# Mutating a minibinder against a bacterial HEAT repeat protein

The target is a bacterial HEAT repeat domain-containing protein: MSSDMFGNLMEWGKVLQNLEELKQSGRLSEHQPGLVRILRYRNNWRLREAVLGCLNEVFGPSEELVKEVLNLAKDEGTYHEARILAIQALACLLANFKGSCARDAREMRDSAVQCMEAMLNSAQPPLIHQAAKASRDAITRKPQSRPVAHTSLAGR

The starting binder has 89 residues: SLKEEILEMRAYDLVHKLKQASNLAWKEAGEEKKPLVMEIDILIQEIHDEKDEEKIKELTRKIKGVVEKINLSALLKELFRKAMDGFLN

Computed backbone of the complex, before any changes:
């Protein structure tokens, strides 16, 4: 039985309250092992989806957290909505993922892109394809303040 | 098969709408009624795992019974009703 601050996951109301308090205080990043434990609790869609929905507030995500979200995204035994949320969260997580070095960050991004492309090249529900395409595009998009934008005319 | 794919999409739509209604029920319900919302959440989880249409209908009817016990607002009751009737009918 884990002794992290979330405690007994069957006490859904208290867990949700703790998640909201951590989000509001900007402290989600300090409790990542607990977030991973919640994501692994397959019998509670409400808790898993609450965590997936707040991953944009996790800075310096651990390799374990990113890998767990990636595993959920590609797990065909997981219901579609959880997979979609995991796929959508990857871009935010990877934007904040540093690993031990820049090579680690590149390798994790490449691994996620390969996963999205594998989904796009296989038989998947249409909503999974839609999410995978959007996530791949977001992960590979370069942050831009480039000269190309200098020719933006009619609100282009 | 095509029949199984159609059922899967219908079940996905049902679950999606039920989750939206359940999220609102969680916010609206007083502390003493939250166990009933959790019962709905358990039933939604069982639908996730179910492949048989008649069993999904049975689970949906159980959710309908629990919703009647929570004494939700008229708007929220209508959201649950629309989701469930869309699948049952």
């Amino acid at each position: 039985m884990s002794s992290d601050m979330f405690g007994n996951l069957m006490e859904w109301g208290k867990v949700l309250q703790n998640l909201e308090e951590l989000k509001q205080s900007g402290r989600l990043s300090e409790h990542q092992p607990g977030l991973v434990r919640i994501l692994r609790y397959r019998n509670n869609w409400r808790l898993r989806e609450a965590v997936l929905g707040c991953l944009n507030e996790v800075f310096g995500p651990s390799e374990e957290l990113v890998k767990e979200v990636l595993n959920l995204a590609k797990d065909e035994g997981t219901y579609h909505e959880a997979r979609i949320l995991a796929i959508q969260a990857l871009a935010c997580l990877l934007a904040n993922f540093k690993g031990s070095c820049a090579r680690d960050a590149r390798e994790m991004r490449d691994s996620a892109v390969q996963c999205m492309e594998a989904m796009l090249n296989s038989a998947q529900p249409p909503l999974i394809h839609q999410a995978a395409k959007a996530s791949r595009d977001a992960i590979t998009r370069k942050p831009q303040s480039r000269p190309v934008a200098h020719t933006s005319l009619a609100g282009r | 098969s095509l029949k199984e794919e159609i059922l899967e999409m219908r079940a996905y739509d049902l679950v999606h709408k039920l989750k939206q209604a359940s999220n609102l029920a969680w916010k609206e319900a007083g502390e003493e009624k939250k166990p009933l919302v959790m019962e709905i959440d358990i039933l939604i989880q069982e639908i996730h795992d179910e492949k048989d249409e008649e069993k999904i209908k049975e689970l949906t009817r159980k959710i309908k019974g629990v919703v009647e016990k929570i004494n939700l607002s008229a708007l929220l009751k209508e959201l649950f009703r629309k989701a469930m009737d869309g699948f049952l009918n």

All structures and binding effects described here are computed predictions, not laboratory measurements.

## 1. Tyr12Lys + Lys19His + Asn23Gln

On the binder's first helix, Tyr12 rests against target His80, Glu81 and Leu127. Lys19 touches target Trp45 and Tyr79 and forms salt bridges with Glu49 and Glu81, while Asn23 hydrogen-bonds to target Arg46. Would these mutations make the binder better?

Probably not; it looks far worse, with no reliable binding pose. Histidine is shorter than lysine and mostly uncharged, so lost salt bridges may contribute.

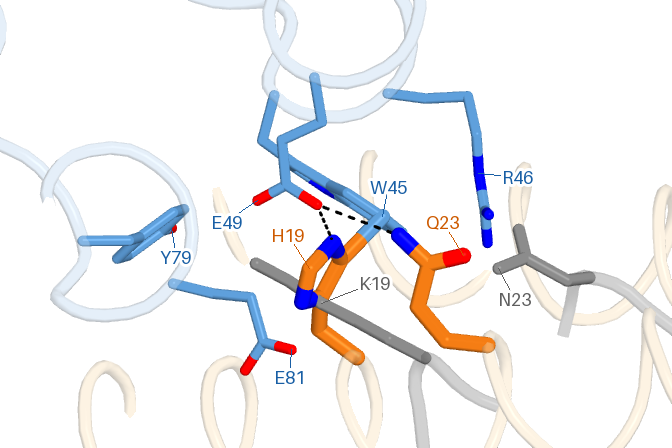
Lys19His and Asn23Gln, with old side chains gray, new ones orange, and target residues including Trp45, Arg46, Glu49 and Glu81 blue. Only one of the repeated predictions is pictured each time, with dashes for its possible hydrogen bonds; a bond that most other predictions lack is treated as absent in the text.

## 2. Asn23Lys + His48Ile

Asn23 bonds to target Arg46, and His48, on the second helix, lies against target Trp45 and Tyr79. Does this variant enhance binding?

Yes, predicted binding improves greatly, and both mutations are carried forward. Ile48 keeps the same aromatic partners, which may prefer its nonpolar surface, while Lys23 only grazes target Trp45 and Arg46. Binder Met38, Asp41 and Gln45 gain packing as Glu8 and Ser22 lose contacts. Neither mutation can be credited alone.

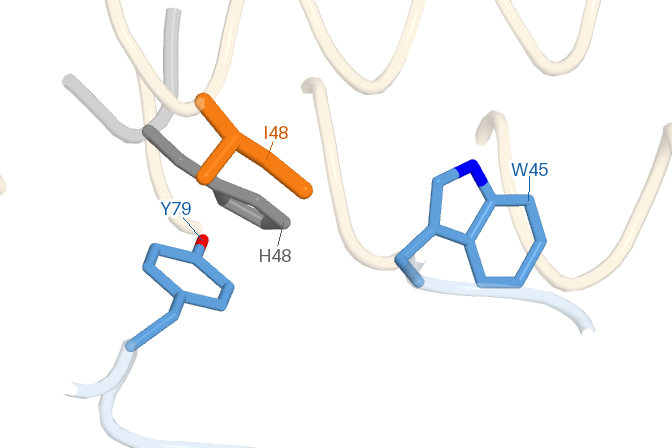
His48Ile beside target Trp45 and Tyr79.

## 3. Asp41Ser + Ile42Glu + Asp49Asn

On the second helix, Asp41 touches target Trp12 and Trp45 and forms a salt bridge with Arg46. Ile42 meets target Trp12, and Asp49 has no steady partner. Is this combination favourable or unfavourable for binding?

It is predicted to be favourable and becomes the best design so far. Ser41 loses the salt bridge but keeps both tryptophans. Glu42 adds a hydrogen bond to target Trp12, and Asn49 gains one to target Asn43. Together, these bonds may outweigh the lost charge pair.

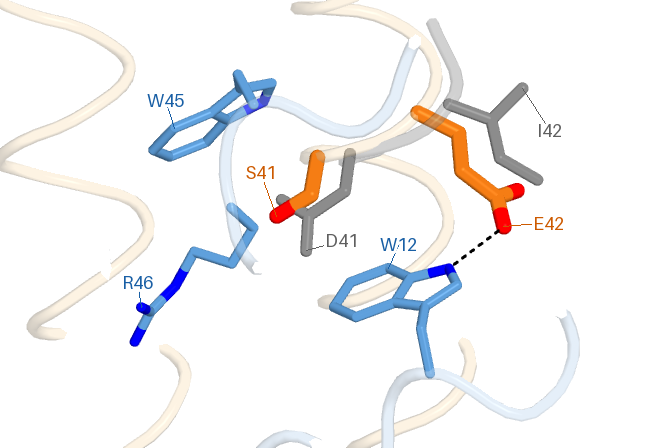
Asp41Ser and Ile42Glu with target Trp12, Trp45 and Arg46.

## 4. Tyr12Ser + Lys23Glu + Ile48Tyr

Tyr12 covers target His80, Glu81 and Leu127. Lys23 now leans on target Trp45, and Ile48 on Trp45 and Tyr79. Is this variant expected to raise or reduce affinity?

It is expected to reduce it sharply, and no dependable pose emerges. Tyrosine may be too bulky at position 48, and Glu23 could be repelled by target Glu49.

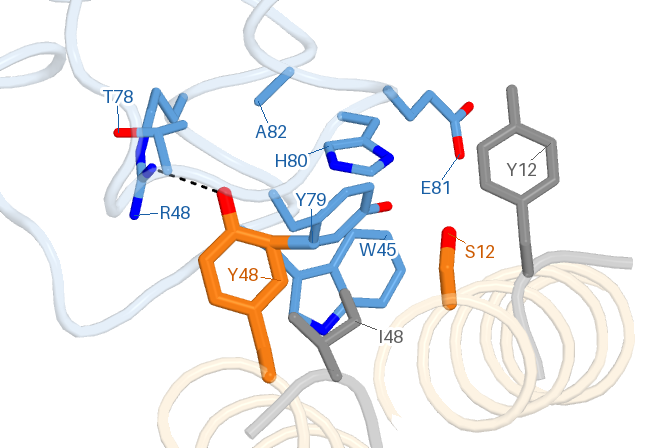
Ile48Tyr and Tyr12Ser near target Trp45, Tyr79, His80 and Glu81.

## 5. Gln45Val + Asn49Ala

Gln45, on the second helix, touches target Asn43 and Trp45 and hydrogen-bonds to the backbone of Asn44 and Trp45. Asn49 bonds to target Asn43. Would these mutations disrupt binding?

Yes, predicted binding is severely disrupted, leaving the binder's placement uncertain. Neither new side chain can form hydrogen bonds, which probably loosens the hold on this target loop.

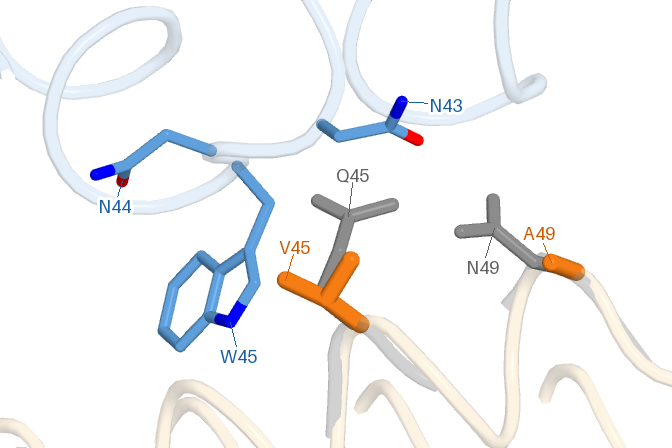
Gln45Val and Asn49Ala laid onto the earlier design's pose, with target Asn43, Asn44 and Trp45.

## 6. Tyr12Thr + Glu31Asp + Gln45Glu

Tyr12 sits on the patch around target His80, Glu31 on the second helix brushes target Gln17, and Gln45 holds the target's Asn43 loop. Does this variant bind more tightly than the best design so far?

No, modelled binding is weaker. Thr12 only skims target Tyr79, while Asp31 still brushes Gln17. Glu45 loses the bond to target Asn44, and Asn49 loses its own to Asn43. Glutamate lacks glutamine's hydrogen-bond donor, which may explain part of the decline.

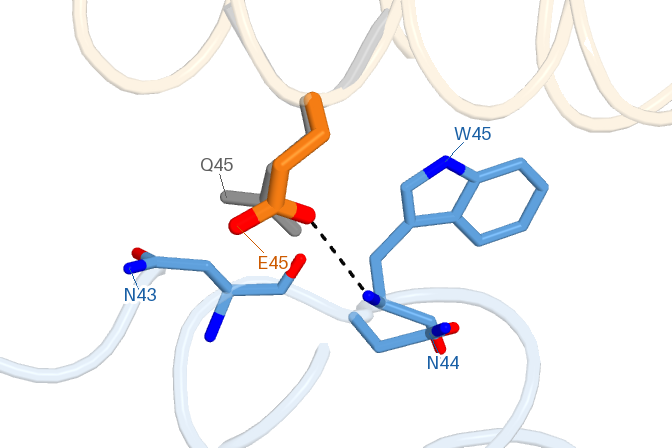
Gln45Glu beside target Asn43, Asn44 and Trp45.

## 7. Lys23Tyr + Asn49Asp

Lys23 rests on target Trp45, and Asn49 hydrogen-bonds to target Asn43. Would this pair improve the binder?

Probably not; it looks much worse. Tyr23 touches target Trp45 and Arg46 and bonds to Glu49, but Asp49 has no lasting contact. The lost bond to target Asn43 may matter, as may making the binder more negative near the target's glutamates.

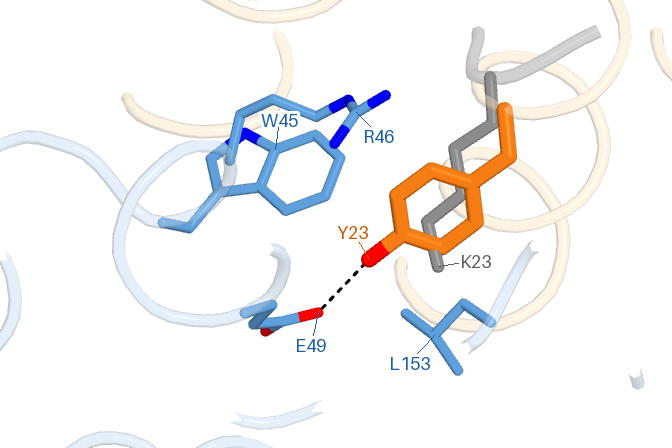
Lys23Tyr with target Trp45, Arg46 and Glu49.

## 8. Met38Ile + Gln45Asn

Met38, on the second helix, lies across target Trp12 and Gly13, while Gln45 bonds to the backbone of target Asn44 and Trp45. Does this variant enhance binding?

No, computed binding falls steeply. Ile38 reaches only target Trp12, and Asn45 bonds to the backbone of target Asn43 instead. Binder Asn49 loses its hydrogen bond, and Tyr12 leaves target His80. Both replacements keep similar chemistry, so their shorter reach is a plausible cause.

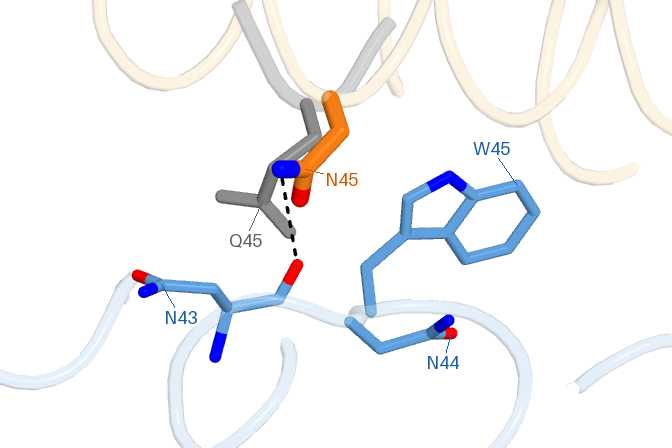
Gln45Asn against target Asn43, Asn44 and Trp45.

## 9. Lys19Tyr + Trp26Met + Ser41Met

Lys19 pairs with target Glu49 and Glu81. Trp26, further along the first helix, covers target Leu16 and Gln17, and Ser41 nestles against target Trp12 and Trp45. Are these mutations favourable or unfavourable?

They are predicted to be strongly unfavourable, with no trustworthy pose. Tyrosine cannot replace the salt bridges, and methionine at 41 may crowd the target's tryptophans, though the individual effects cannot be separated.

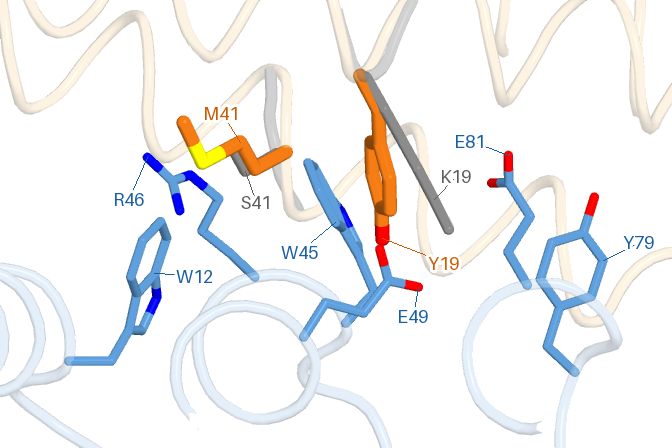
Lys19Tyr and Ser41Met laid onto the earlier design's pose, with target Trp12, Trp45, Glu49 and Glu81.

## 10. Ala11Tyr + Trp26Val

On the first helix, Ala11 grazes target Tyr79 and Trp26 presses against target Leu16 and Gln17. Should we expect affinity to rise or fall?

It is expected to fall a long way. The binder adopts a different pose, where Tyr11 lightly touches target Trp45 and Arg46 and Val26 has no steady partner. Added bulk at 11 or the missing ring at 26 could each undermine the original fit.

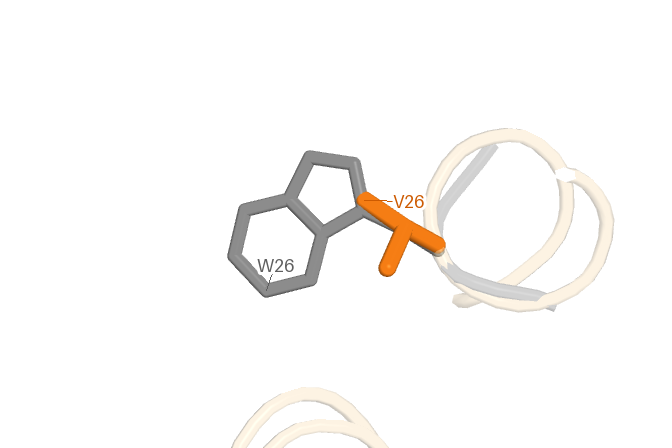
Trp26Val with the old binder laid onto the new pose, and no target residue close enough to draw.

## 11. Tyr12Ala + Lys23Arg + Glu58Lys

Tyr12 contacts target His80, Glu81 and Leu127, and Lys23 contacts target Trp45. Glu58, on the third helix, has no steady target contact. Would these mutations disrupt binding?

No, predicted binding looks about the same, and the variant is not carried forward. Ala12 loses its patch and binder Val15 leaves target Tyr79, while Arg23 forms a salt bridge with target Glu49 despite the nearby positive Arg46. Either that bridge offsets the losses, or Tyr12 matters less than its contacts suggest.

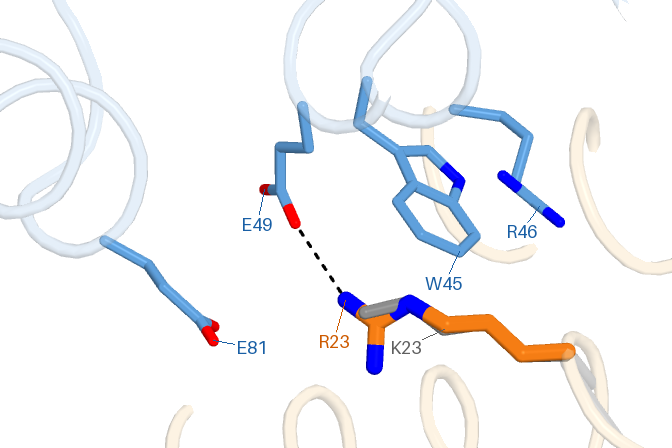
Lys23Arg among target Trp45, Arg46, Glu49 and Glu81.

## 12. Lys34Ala + Met38Ile + Gln45Glu

Along the second helix, Lys34 skims target Gln17, Met38 spans target Trp12 and Gly13, and Gln45 grips the target's Asn43 loop. Does this variant bind more tightly than the best design so far?

No, it is predicted to bind far more weakly. Ala34 has no steady contact, Ile38 misses target Gly13, and Glu45 loses the bond to target Asn44. Binder Tyr12, Val15 and Asn49 also lose contacts. The local losses at 38 and 45 repeat earlier ones, suggesting that methionine and glutamine fit better.

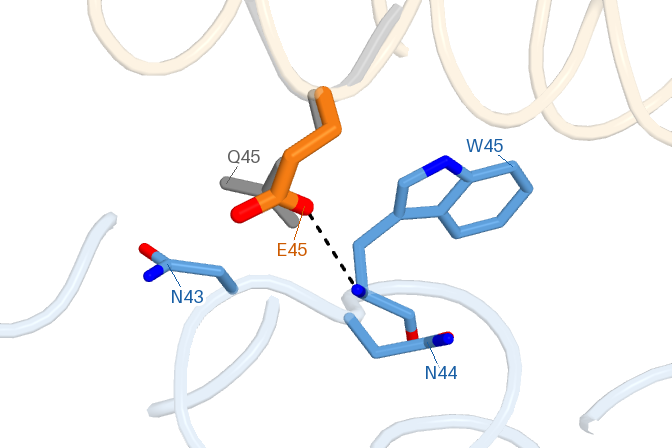
Gln45Glu with target Asn43, Asn44 and Trp45.

## 13. Ala11Pro + Trp26Glu + Met38Glu

Ala11 brushes target Tyr79, while Trp26 and Met38 cover the target helix bearing Trp12, Gly13, Leu16 and Gln17. Would these mutations make a better binder?

Probably not; it looks far worse. The pose shifts, Glu26 forms a salt bridge with target Arg46, and Glu38 keeps only Trp12. Binder Gln45 gains loop contacts, but Ser41 loses its packing and Glu42 its hydrogen bond. Charges probably suit this largely nonpolar patch poorly, and proline may distort the first helix.

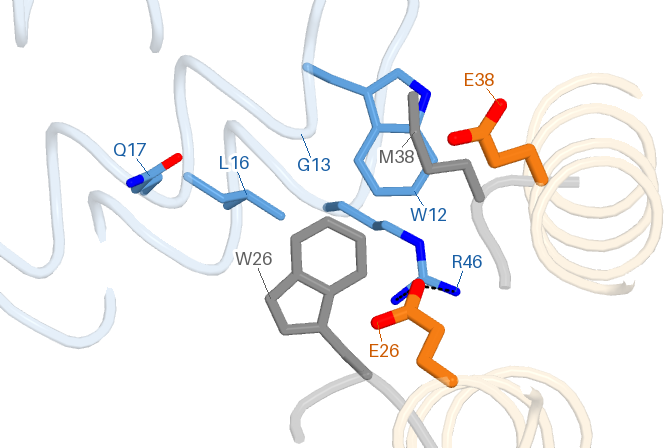
Trp26Glu and Met38Glu near target Trp12, Gly13, Leu16, Gln17 and Arg46.

## 14. Lys23Tyr + Glu42Asp + Ala74Pro

Lys23 touches target Trp45, and Glu42 both lies against and bonds to target Trp12. Ala74, on the fourth helix, has no steady target partner. Does this variant enhance binding?

No, modelled binding is greatly reduced. Tyr23 again meets target Trp45, Arg46 and Glu49, while the shorter Asp42 keeps its hydrogen bond but loses its packing. Pro74 stays off the interface but could destabilize its helix. Both Tyr23 variants fare badly, though neither isolates that mutation.

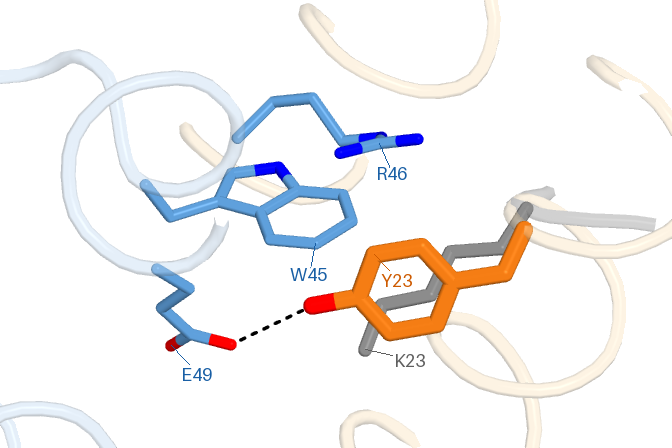
Lys23Tyr beside target Trp45, Arg46 and Glu49.

## 15. Glu42Tyr + Gln45Tyr

Glu42 engages target Trp12, and Gln45 bonds to the backbone of target Asn44 and Trp45. Are two tyrosines favourable or unfavourable here?

The prediction is very unfavourable. Tyr42 preserves both kinds of contact with target Trp12, but Tyr45 touches and bonds to target Asn43 alone. Binder Asn49 loses its bond, and Trp26 leaves target Gln17. The missing backbone bonds are a likely contributor.

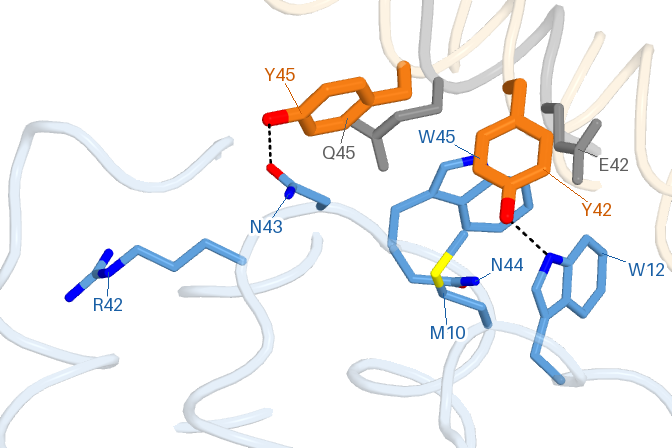
Gln45Tyr and Glu42Tyr with target Trp12, Asn43, Asn44 and Trp45.

## 16. Tyr12Leu + Trp26Met + Glu42Tyr

Tyr12 occupies the patch around target His80, Trp26 lies on target Leu16 and Gln17, and Glu42 holds target Trp12. Is this variant expected to enhance or reduce affinity?

It is expected to reduce it greatly. Leu12 moves to target Tyr79, and Tyr42 retains the Trp12 contacts. Met26 finds no steady partner, and Met38 loses target Gly13, so poorer coverage of that target helix may be responsible.

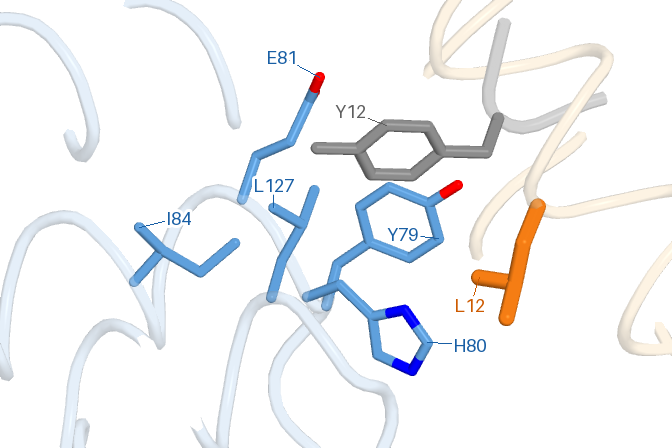
Tyr12Leu near target Tyr79, His80, Glu81 and Leu127.

## What this target wants from a binder

The best design overall is variant 3, carrying Asn23Lys + Asp41Ser + Ile42Glu + His48Ile + Asp49Asn. Its interface is confidently modelled, and it is predicted to bind far better than the start.

Its sequence is: SLKEEILEMRAYDLVHKLKQASKLAWKEAGEEKKPLVMEISELIQEIINEKDEEKIKELTRKIKGVVEKINLSALLKELFRKAMDGFLN

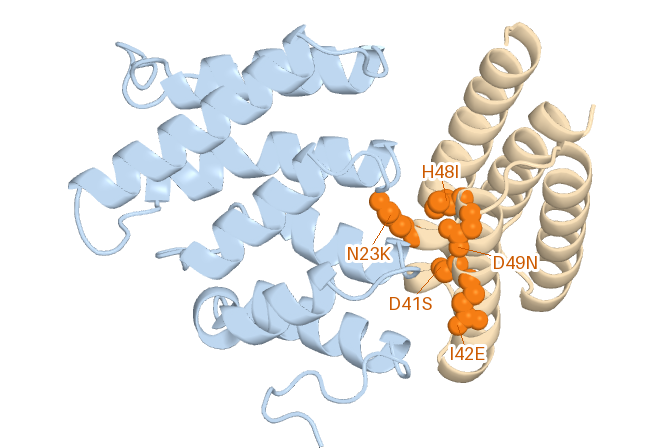
The final complex, with the target pale blue, the binder pale orange and side chains that differ from the start as orange spheres.

The predictions favour two binder helices gathered around target Trp45. On the second, that means a small Ser41, nonpolar Ile44 and Ile48, and the amides Gln45 and Asn49 bonding to the target's Asn43 loop. Met38 and Glu42 supply the reach to lie against target Trp12.

On the first helix, they favour a positive Lys19 between target Glu49 and Glu81, His16 bonding to target Glu81, and a broad Trp26 ring over target Leu16 and Gln17. Position 23 suits lysine, or possibly arginine, while Tyr12 looks replaceable in at least one combination.

Because mutations always come in groups, these preferences are inferences. Still, every variant replacing binder Lys19, Trp26, Met38 or Gln45 is predicted to bind worse. The predictions also discourage extra bulk at 41 and 48, acidic residues at 23, 26 and 38, and prolines within helices.